Designing an antibody against Zunongwangia ExbD

An arginine, long and positively charged, projects from a helix of the target, the biopolymer transporter ExbD from Zunongwangia. Nearby loops offer a phenylalanine, a glutamine and a glutamate. All structures and binding effects here are model predictions, and experiments might disagree.

Target sequence: MGINAQSSIENNNVFYLNVFINANKTIYVEEEKTSFQDVQNQVTKMLRKQPFKLDQQIIFRIFGDKDLDMGYIIDVNAEMRKAIQENIKTERYLLETKKLNIDGQNWFQKIDLKALKQ

Starting antibody variable domains: VH: EVQLVESGGGLVQPGRSLKLSCLASGSTSSIGQMKWIRQAPGKGLEWVASIYRDTGNTYYADTVKGRFTISRDNARNTLYLQMTSLRSEDTALYYCAASPSPAYLEAIVFWGPGTVVTVSS VL: EIVLTQSPTTMAASPGEKVTLNCLASSSVDIITWYQQKSGASPKLWIYGTSNLASGVPNRFSGSGSGTSYSLAISSMEAEDVATYYCLHDLNGTTGTFGAGTKLELK

Computed backbone of the complex, before any changes:
Amino acid sequence: MGINAQSSIENNNVFYLNVFINANKTIYVEEEKTSFQDVQNQVTKMLRKQPFKLDQQIIFRIFGDKDLDMGYIIDVNAEMRKAIQENIKTERYLLETKKLNIDGQNWFQKIDLKALKQ
Amino acid sequence: EVQLVESGGGLVQPGRSLKLSCLASGSTSSIGQMKWIRQAPGKGLEWVASIYRDTGNTYYADTVKGRFTISRDNARNTLYLQMTSLRSEDTALYYCAASPSPAYLEAIVFWGPGTVVTVSS
Amino acid sequence: EIVLTQSPTTMAASPGEKVTLNCLASSSVDIITWYQQKSGASPKLWIYGTSNLASGVPNRFSGSGSGTSYSLAISSMEAEDVATYYCLHDLNGTTGTFGAGTKLELK
Repeated sequence: MGINAQSSIENNNVFYLNVFINANKTIYVEEEKTSFQDVQNQVTKMLRKQPFKLDQQIIFRIFGDKDLDMGYIIDVNAEMRKAIQENIKTERYLLETKKLNIDGQNWFQKIDLKALKQ
Repeated sequence: EVQLVESGGGLVQPGRSLKLSCLASGSTSSIGQMKWIRQAPGKGLEWVASIYRDTGNTYYADTVKGRFTISRDNARNTLYLQMTSLRSEDTALYYCAASPSPAYLEAIVFWGPGTVVTVSS
Repeated sequence: EIVLTQSPTTMAASPGEKVTLNCLASSSVDIITWYQQKSGASPKLWIYGTSNLASGVPNRFSGSGSGTSYSLAISSMEAEDVATYYCLHDLNGTTGTFGAGTKLELK
């Protein structure tokens, strides 16, 4: 019912929730530095703060340092999925986080998504 | 468009059991979570139980925990509420309800017309 | 455990009057959702995410609030707005607390 196809949001009706993991295993959920144990709660908090419309799609994006163990990235993704308990499309990107100085509030603005997608 | 239709309500004695059903039809793939919500005569709304579609995880109000079981049959698009050890305070109109994905928005968009359960001697 | 206290319990308003219905939470919450229920009908989602109008809800309705204090407002009462309004706080279906409702009547 609330998923009426509003023409103004048809092709751009996606909310990306971004998680960043630097080379030192420091996690940021959006701009908020987050311990592993708090990932689920922080993702829940971020999702619930957004003024979402009922017809929005949610996509998780994980930006991990290229040298991270893939198991750690998978474990963080598993914590994120606990926040919503649905099959959420997740995009994963590998970064050289030391070159991007990604430990501050503006980390997302330094990422060139076009350069990461081949 | 999702339509929900409940069935299985009736008059039962305290201590007995009753199973409610809710048939979902339409674009049921858009449902993220299904719920039972009840309303005692002349009273407000009370959440009873929820079940997530993808994980199958279930949650219950304290007032029904241990007595009621929510379950679903995805192949039949049917939600169930198995009620046991019924008490007079369980007397209510029971609504089947559903939230579209993402269910975390607490937006209960789809409601059935309800089925009446009366528990009395 | 979150308790939602709606006030007033009953309110009457003349056509054209401004109406405000309150929902007070026992401790800070992040989202309040509102439902409209007309006599003899199933509830309808009215306002979600505290301030977003559900599909088909007239623009005279608005929702606002934060922390413990939330409200539903009608800028100009109309006869079709006669209903009981419930607020809800829920953690993605893992808990659920409705207020007791405010019955809005036409004066």

Numbering runs sequentially along each chain, without an antibody scheme. Initially, light-chain CDR-L1 and CDR-L3 meet target Arg48, heavy-chain CDR-H2 meets target Gln85 through Asn87, and CDR-H3 reaches both regions and target Phe52. Each step mutates the current lead, the best design so far, and is compared with it.

Step 1. With leucine in place of heavy-chain Asp54, aspartate in place of heavy-chain Tyr59 and isoleucine in place of light-chain Leu91, computed binding goes down sharply. No reliable pose emerges. Asp54 in the lead hydrogen-bonds to the target's Asn87 backbone, which a leucine side chain cannot do, and Tyr59 bonds to target Gln85. Losing these polar links may explain the result.

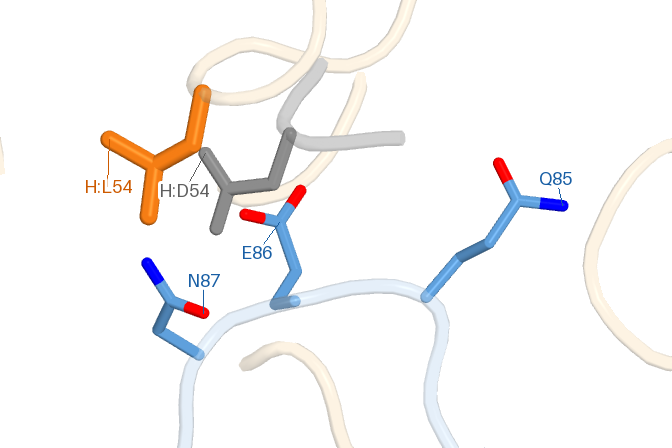
Leucine (orange) in place of heavy-chain Asp54 (gray), beside target Gln85, Glu86 and Asn87 (blue). Each close-up shows one of several predicted models, with close polar atoms joined by dashes; the text goes by what most predictions agree on, which may be fewer bonds.

Step 2. Threonine in place of heavy-chain Tyr52, alanine in place of heavy-chain Thr55 and serine in place of light-chain Asp30 rank far worse, with no dependable placement. The mutations remove a ring and a hydroxyl that meet target Gln85, plus the charge pairing with target Arg48, so both ends of the interface may suffer.

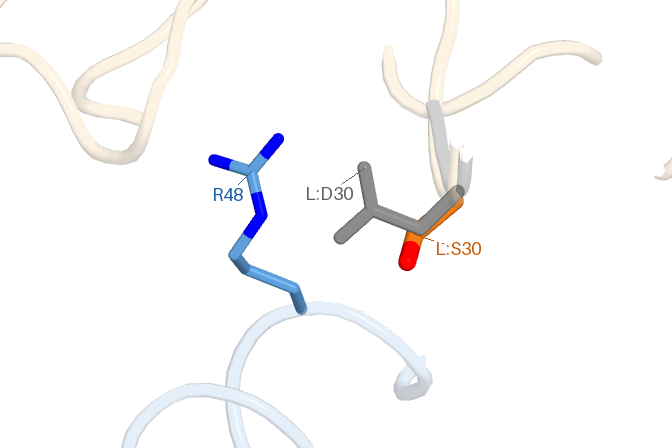
Serine in place of light-chain Asp30 near target Arg48, with the variant overlaid on the earlier pose.

Step 3. Asparagine goes in place of heavy-chain Ser30, glutamine in place of heavy-chain Thr55 and glutamate in place of light-chain Asp30, and the modelled interaction gets much weaker. The pose is uncertain. Ser30 has no steady contact to lose. The other two replacements preserve polarity or charge but add length, perhaps overshooting target Gln85 and Arg48.

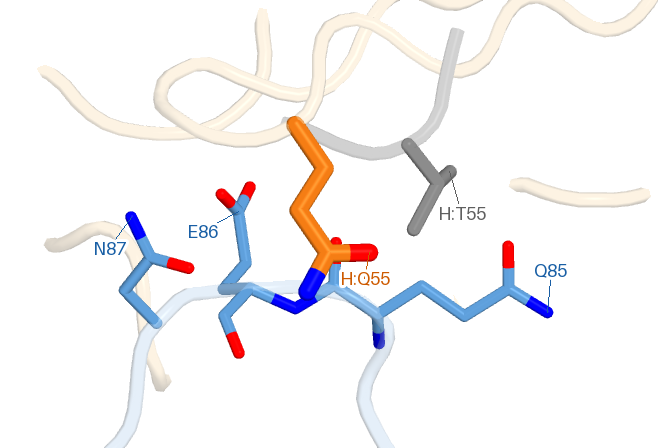
Glutamine in place of heavy-chain Thr55, beside target Gln85, Glu86 and Asn87.

Step 4. With phenylalanine in place of heavy-chain Tyr52, tyrosine in place of heavy-chain Val109 and threonine in place of light-chain Tyr48, computed binding goes up. Heavy-chain Phe52 still rests against target Gln85. Where valine only grazes target Leu54, Tyr109 covers both it and target Phe52. The smaller light-chain Thr48, in the framework, gives up tyrosine's packing and backbone hydrogen bond at Leu54 and joins light-chain Leu45 against target Phe52. Better burial of that hydrophobic ring is a plausible cause. All three mutations enter the current lead.

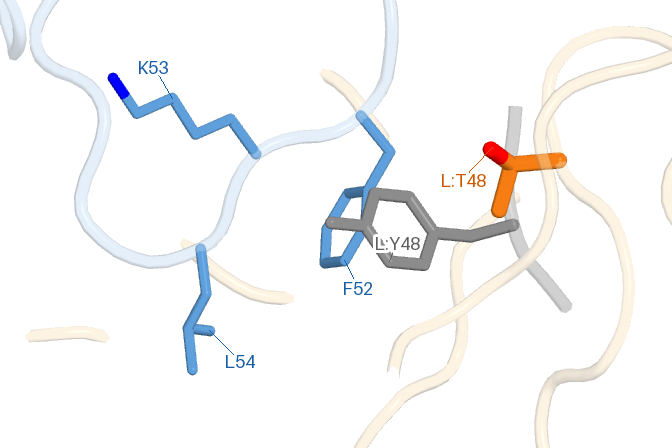
Threonine in place of light-chain Tyr48, beside target Phe52, Lys53 and Leu54.

Step 5. Aspartate in place of heavy-chain Tyr104, valine in place of light-chain Ile31 and aspartate in place of light-chain Asn92 are together predicted to be very harmful. No convincing complex forms in the model. Tyr104 in the lead lies against target Gln50 and Phe52 and bonds to the Pro51 backbone, a setting that probably suits a small anion poorly. Ile31's packing against target Arg48 and Asn92's bond to the target's Ala83 backbone are also at stake.

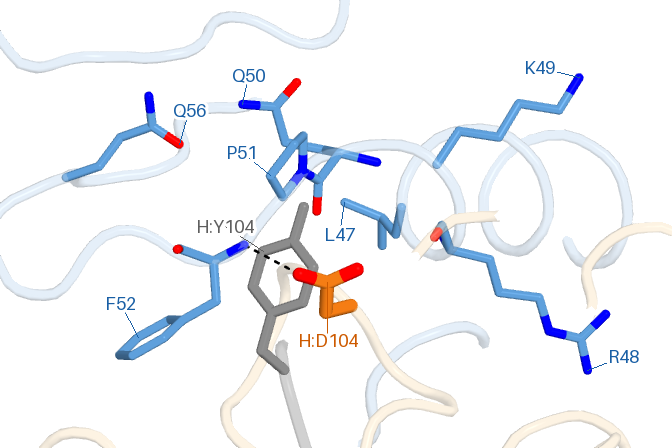
Aspartate in place of heavy-chain Tyr104, near target Gln50, Pro51 and Phe52.

Step 6. Leucine in place of heavy-chain Phe52, phenylalanine in place of heavy-chain Tyr104 and serine in place of light-chain Thr94 rank much worse. Phe104 still packs against the target but has no hydroxyl and loses the bond to its Pro51 backbone. Leucine touches target Gln85 and Glu86, while serine loses a faint Gln85 contact. Heavy-chain Thr55 and Asn57 both lose their hydrogen bonds to Gln85, and new backbone bonds to Glu86 apparently fail to compensate.

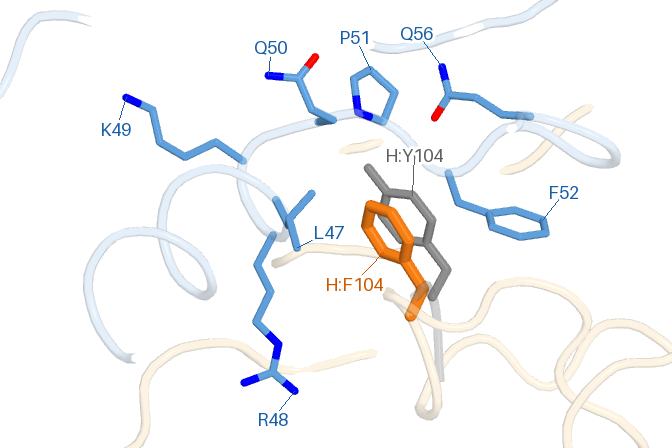
Phenylalanine in place of heavy-chain Tyr104, near target Arg48, Gln50, Pro51 and Phe52.

Step 7. With leucine in place of heavy-chain Phe52 and methionine in place of light-chain Asp30, computed binding drops steeply. The pose is unresolved. Neutral methionine cannot form the salt bridge to target Arg48, and leucine lacks a flat face for target Gln85. Either could be responsible.

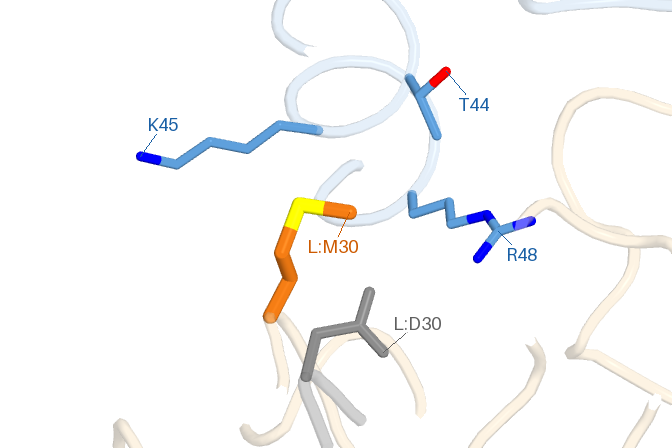
Methionine in place of light-chain Asp30, beside target Thr44, Lys45 and Arg48.

Step 8. Tyrosine in place of heavy-chain Phe52, proline in place of heavy-chain Arg53 and lysine in place of light-chain Thr94 make the modelled interaction far weaker. No pose is trustworthy. Tyrosine already fits against target Gln85 in the starting design, and Arg53 and Thr94 only brush the target, so the contacts explain little. Proline might distort CDR-H2.

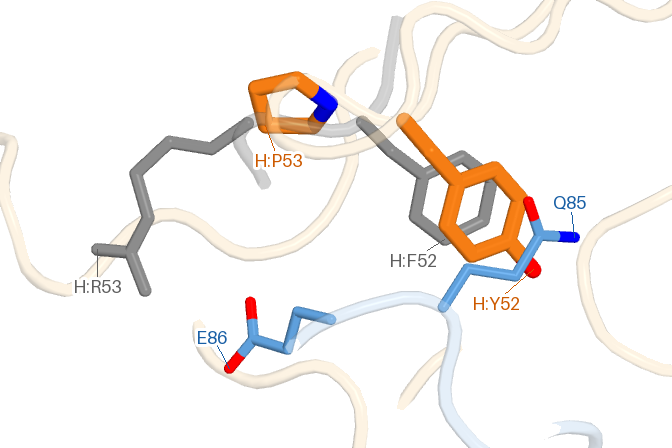
Tyrosine in place of heavy-chain Phe52 and proline in place of Arg53, near target Gln85 and Glu86.

Step 9. In the heavy chain, histidine in place of Phe52, valine in place of Ala103 and aspartate in place of Tyr104 rank far worse. The antibody finds no clear placement. Aspartate again removes the ring at 104, branched valine may disturb the backbone bond from 103 to target Glu86, and histidine changes the surface facing target Gln85.

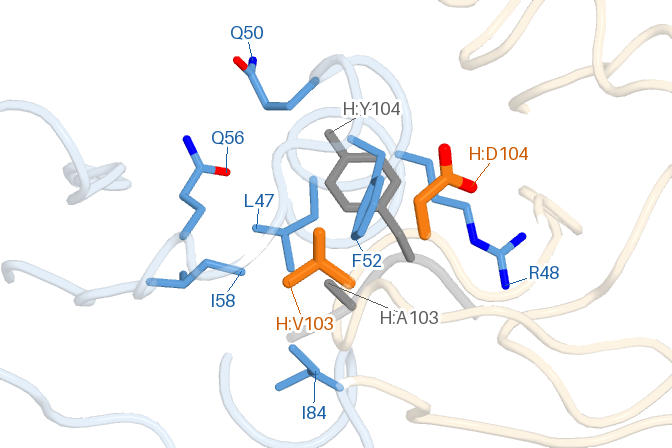
Aspartate in place of heavy-chain Tyr104 and valine in place of Ala103, near target Gln50, Phe52, Ile58 and Ile84.

Step 10. Threonine in place of heavy-chain Ser101 and tyrosine in place of light-chain Asp90 send computed binding far down. Both positions keep their hydrogen bonds, to target Glu86 and Arg48 respectively. However, heavy-chain Pro102 leaves target Ile58, heavy-chain Tyr104 loses its bond to target Pro51, and light-chain Asp30 stops packing against Arg48. The added bulk may displace these neighbours.

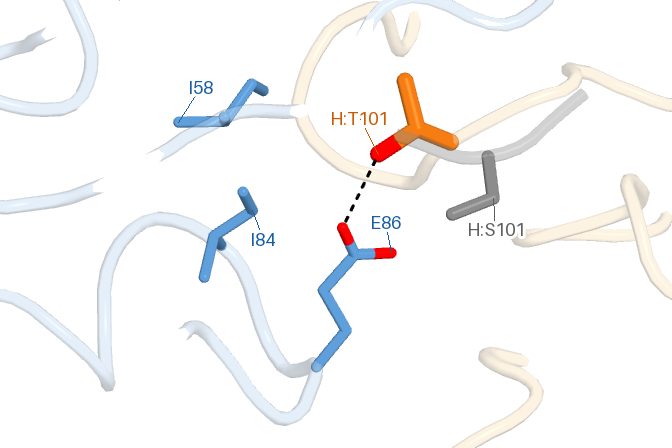
Threonine in place of heavy-chain Ser101, beside target Ile58, Ile84 and Glu86.

Step 11. Methionine in place of heavy-chain Asp54 and lysine in place of heavy-chain Leu105 are predicted to be strongly harmful, leaving the pose undefined. As in step 1, a nonpolar side chain replaces the partner of target Asn87. Leu105 only skims target Glu86, but a charge there may also be costly.

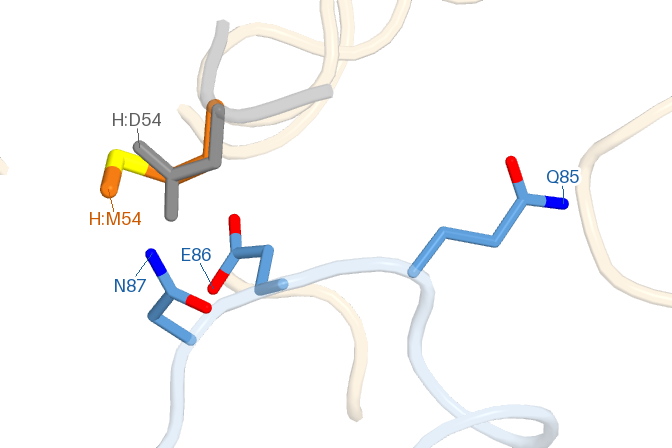
Methionine in place of heavy-chain Asp54, beside target Gln85, Glu86 and Asn87.

Step 12. With asparagine in place of heavy-chain Tyr59 and leucine in place of heavy-chain Ser99, the design ranks better. Neither new residue touches the target steadily, and Tyr59's bond to target Gln85 disappears. Heavy-chain Tyr104 moves from target Pro51 and Phe52 to Leu47 and Arg48, bonding to Arg48 through its backbone. The benefit may therefore be indirect, through the shape of CDR-H3. Both mutations are carried forward.

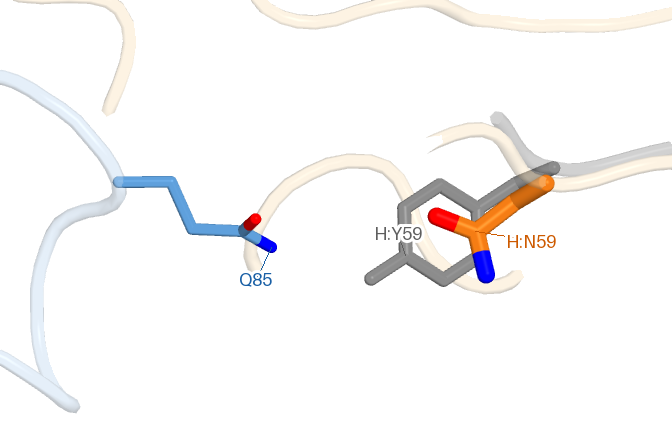
Asparagine in place of heavy-chain Tyr59, near target Gln85.

Step 13. In the heavy chain, serine in place of Ala103, histidine in place of Tyr104 and tyrosine in place of Phe110 make the modelled interaction stronger. Ser103 keeps the backbone bond to target Glu86 and adds one from its hydroxyl, while heavy-chain Ser101 loses its own. His104 gives up target Ile58 but still packs against Leu47, Arg48 and Ile84, and its polar ring bonds to the Leu47 backbone. Tyr110, like its predecessor, only grazes target Leu54. The new bonds may account for the gain, as may relief of repulsion between heavy-chain Asp54 and Glu86. This becomes the current lead.

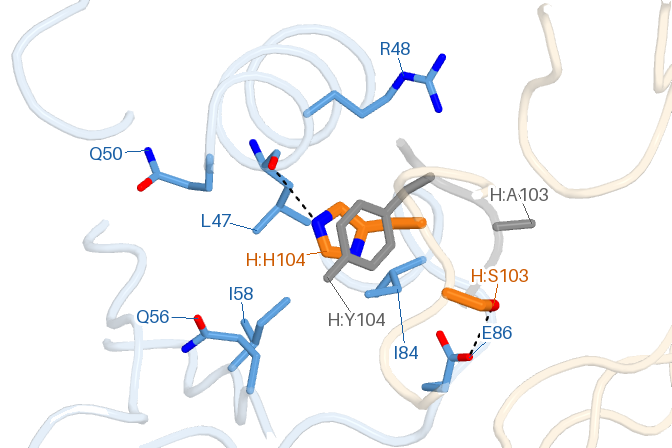
Histidine in place of heavy-chain Tyr104 and serine in place of Ala103, near target Leu47, Arg48, Ile84 and Glu86.

Step 14. Glutamate in place of heavy-chain Ile31, arginine in place of heavy-chain Pro102 and asparagine in place of heavy-chain Tyr109 rank far worse, without a reliable pose. Ile31 makes no steady contact, but Pro102 fits against target Gln56 and Ile58, and Tyr109 covers target Phe52 and Leu54. Charged or polar replacements probably serve these largely hydrophobic surfaces poorly.

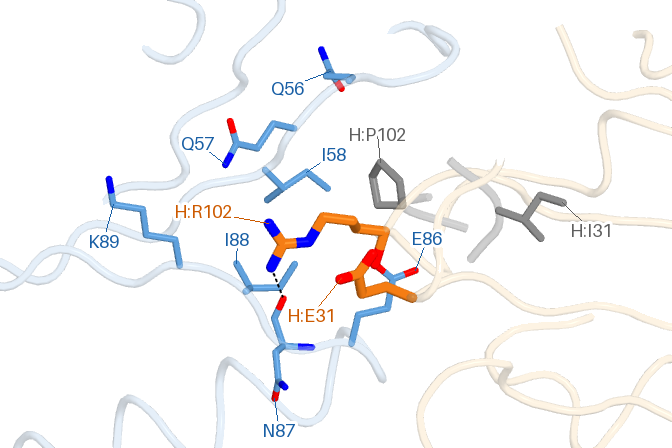
Arginine in place of heavy-chain Pro102 and glutamate in place of Ile31, near target Gln56, Ile58 and Glu86.

Step 15. With heavy-chain threonine in place of Ser29, arginine in place of Ser103 and serine in place of Tyr110, computed binding goes down greatly. Positions 29 and 110 have little or no contact. Arg103 abandons target Glu86 despite their opposite charges and reaches Gln50, Pro51, Gln56 and Ile58. The pose shifts and heavy-chain His104 loses its bonds to target Leu47 and Arg48, suggesting arginine is too long here.

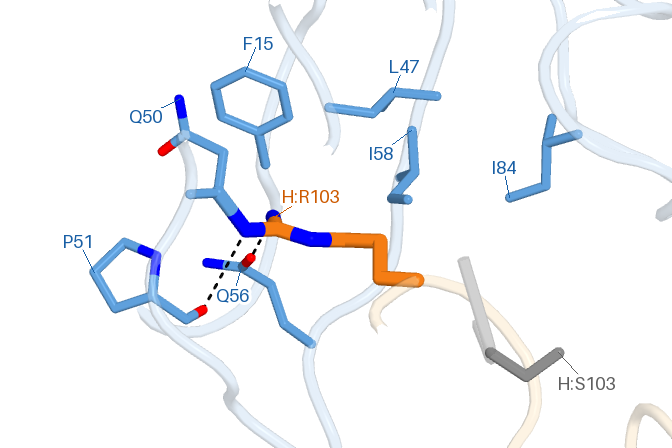
Arginine in place of heavy-chain Ser103, near target Gln50, Pro51, Gln56 and Ile58.

Step 16. Tyrosine in place of heavy-chain Gly32 and glutamine in place of heavy-chain His104 make the modelled interaction much weaker. Tyr32 presses against target Glu86, which glycine hardly touches. Gln104 still bonds to the target's Leu47 backbone but exchanges packing at Leu47, Arg48 and Ile84 for Phe52. The pose moves, and heavy-chain Ser103 loses its backbone bond to Glu86. Crowding at 32 or loss of the ring could be the cause.

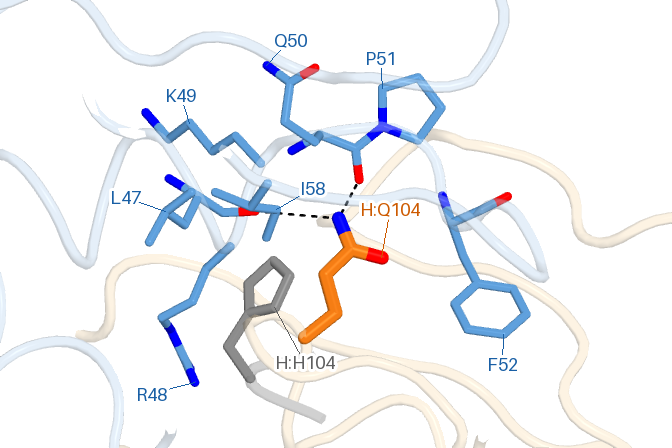
Glutamine in place of heavy-chain His104, near target Leu47, Arg48, Gln50 and Phe52.

The best design is the lead from step 13, combining the mutations of steps 4, 12 and 13. It ranks far better than the start, and its interface is predicted with confidence.

Final sequences: VH: EVQLVESGGGLVQPGRSLKLSCLASGSTSSIGQMKWIRQAPGKGLEWVASIFRDTGNTNYADTVKGRFTISRDNARNTLYLQMTSLRSEDTALYYCAALPSPSHLEAIYYWGPGTVVTVSS VL: EIVLTQSPTTMAASPGEKVTLNCLASSSVDIITWYQQKSGASPKLWITGTSNLASGVPNRFSGSGSGTSYSLAISSMEAEDVATYYCLHDLNGTTGTFGAGTKLELK

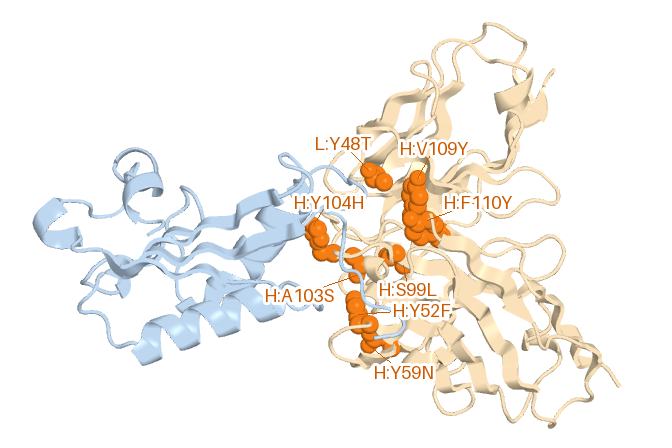
The final complex, with the target pale blue, the binder pale orange and side chains that differ from the start as orange spheres.

Because mutations always come in groups, the preferences of individual positions remain inferences. Around target Arg48, the predictions favor a short acid at light-chain 30, packing from light-chain Ile31 and Leu91, and a backbone bond from light-chain Asp90. At heavy-chain 104 they favor a ring that can also hydrogen-bond, with histidine nestled against target Leu47, Arg48 and Ile84.

For target Phe52 and Leu54, they favor hydrophobic cover from heavy-chain Pro100 and Tyr109, with heavy-chain Leu105 and Ala107 and light-chain Leu45 and Thr48 also surrounding the target's ring. Compact heavy-chain Pro102 suits target Ile58. Along target Gln85 to Asn87, they favor phenylalanine at heavy-chain 52 and short polar partners: heavy-chain Asp54, Thr55, Asn57 and Ser103.

The predictions argue against nonpolar residues at heavy-chain 54, bulk at heavy-chain 103, charge at heavy-chain 102 or 104, and replacing light-chain Asp30, even with glutamate.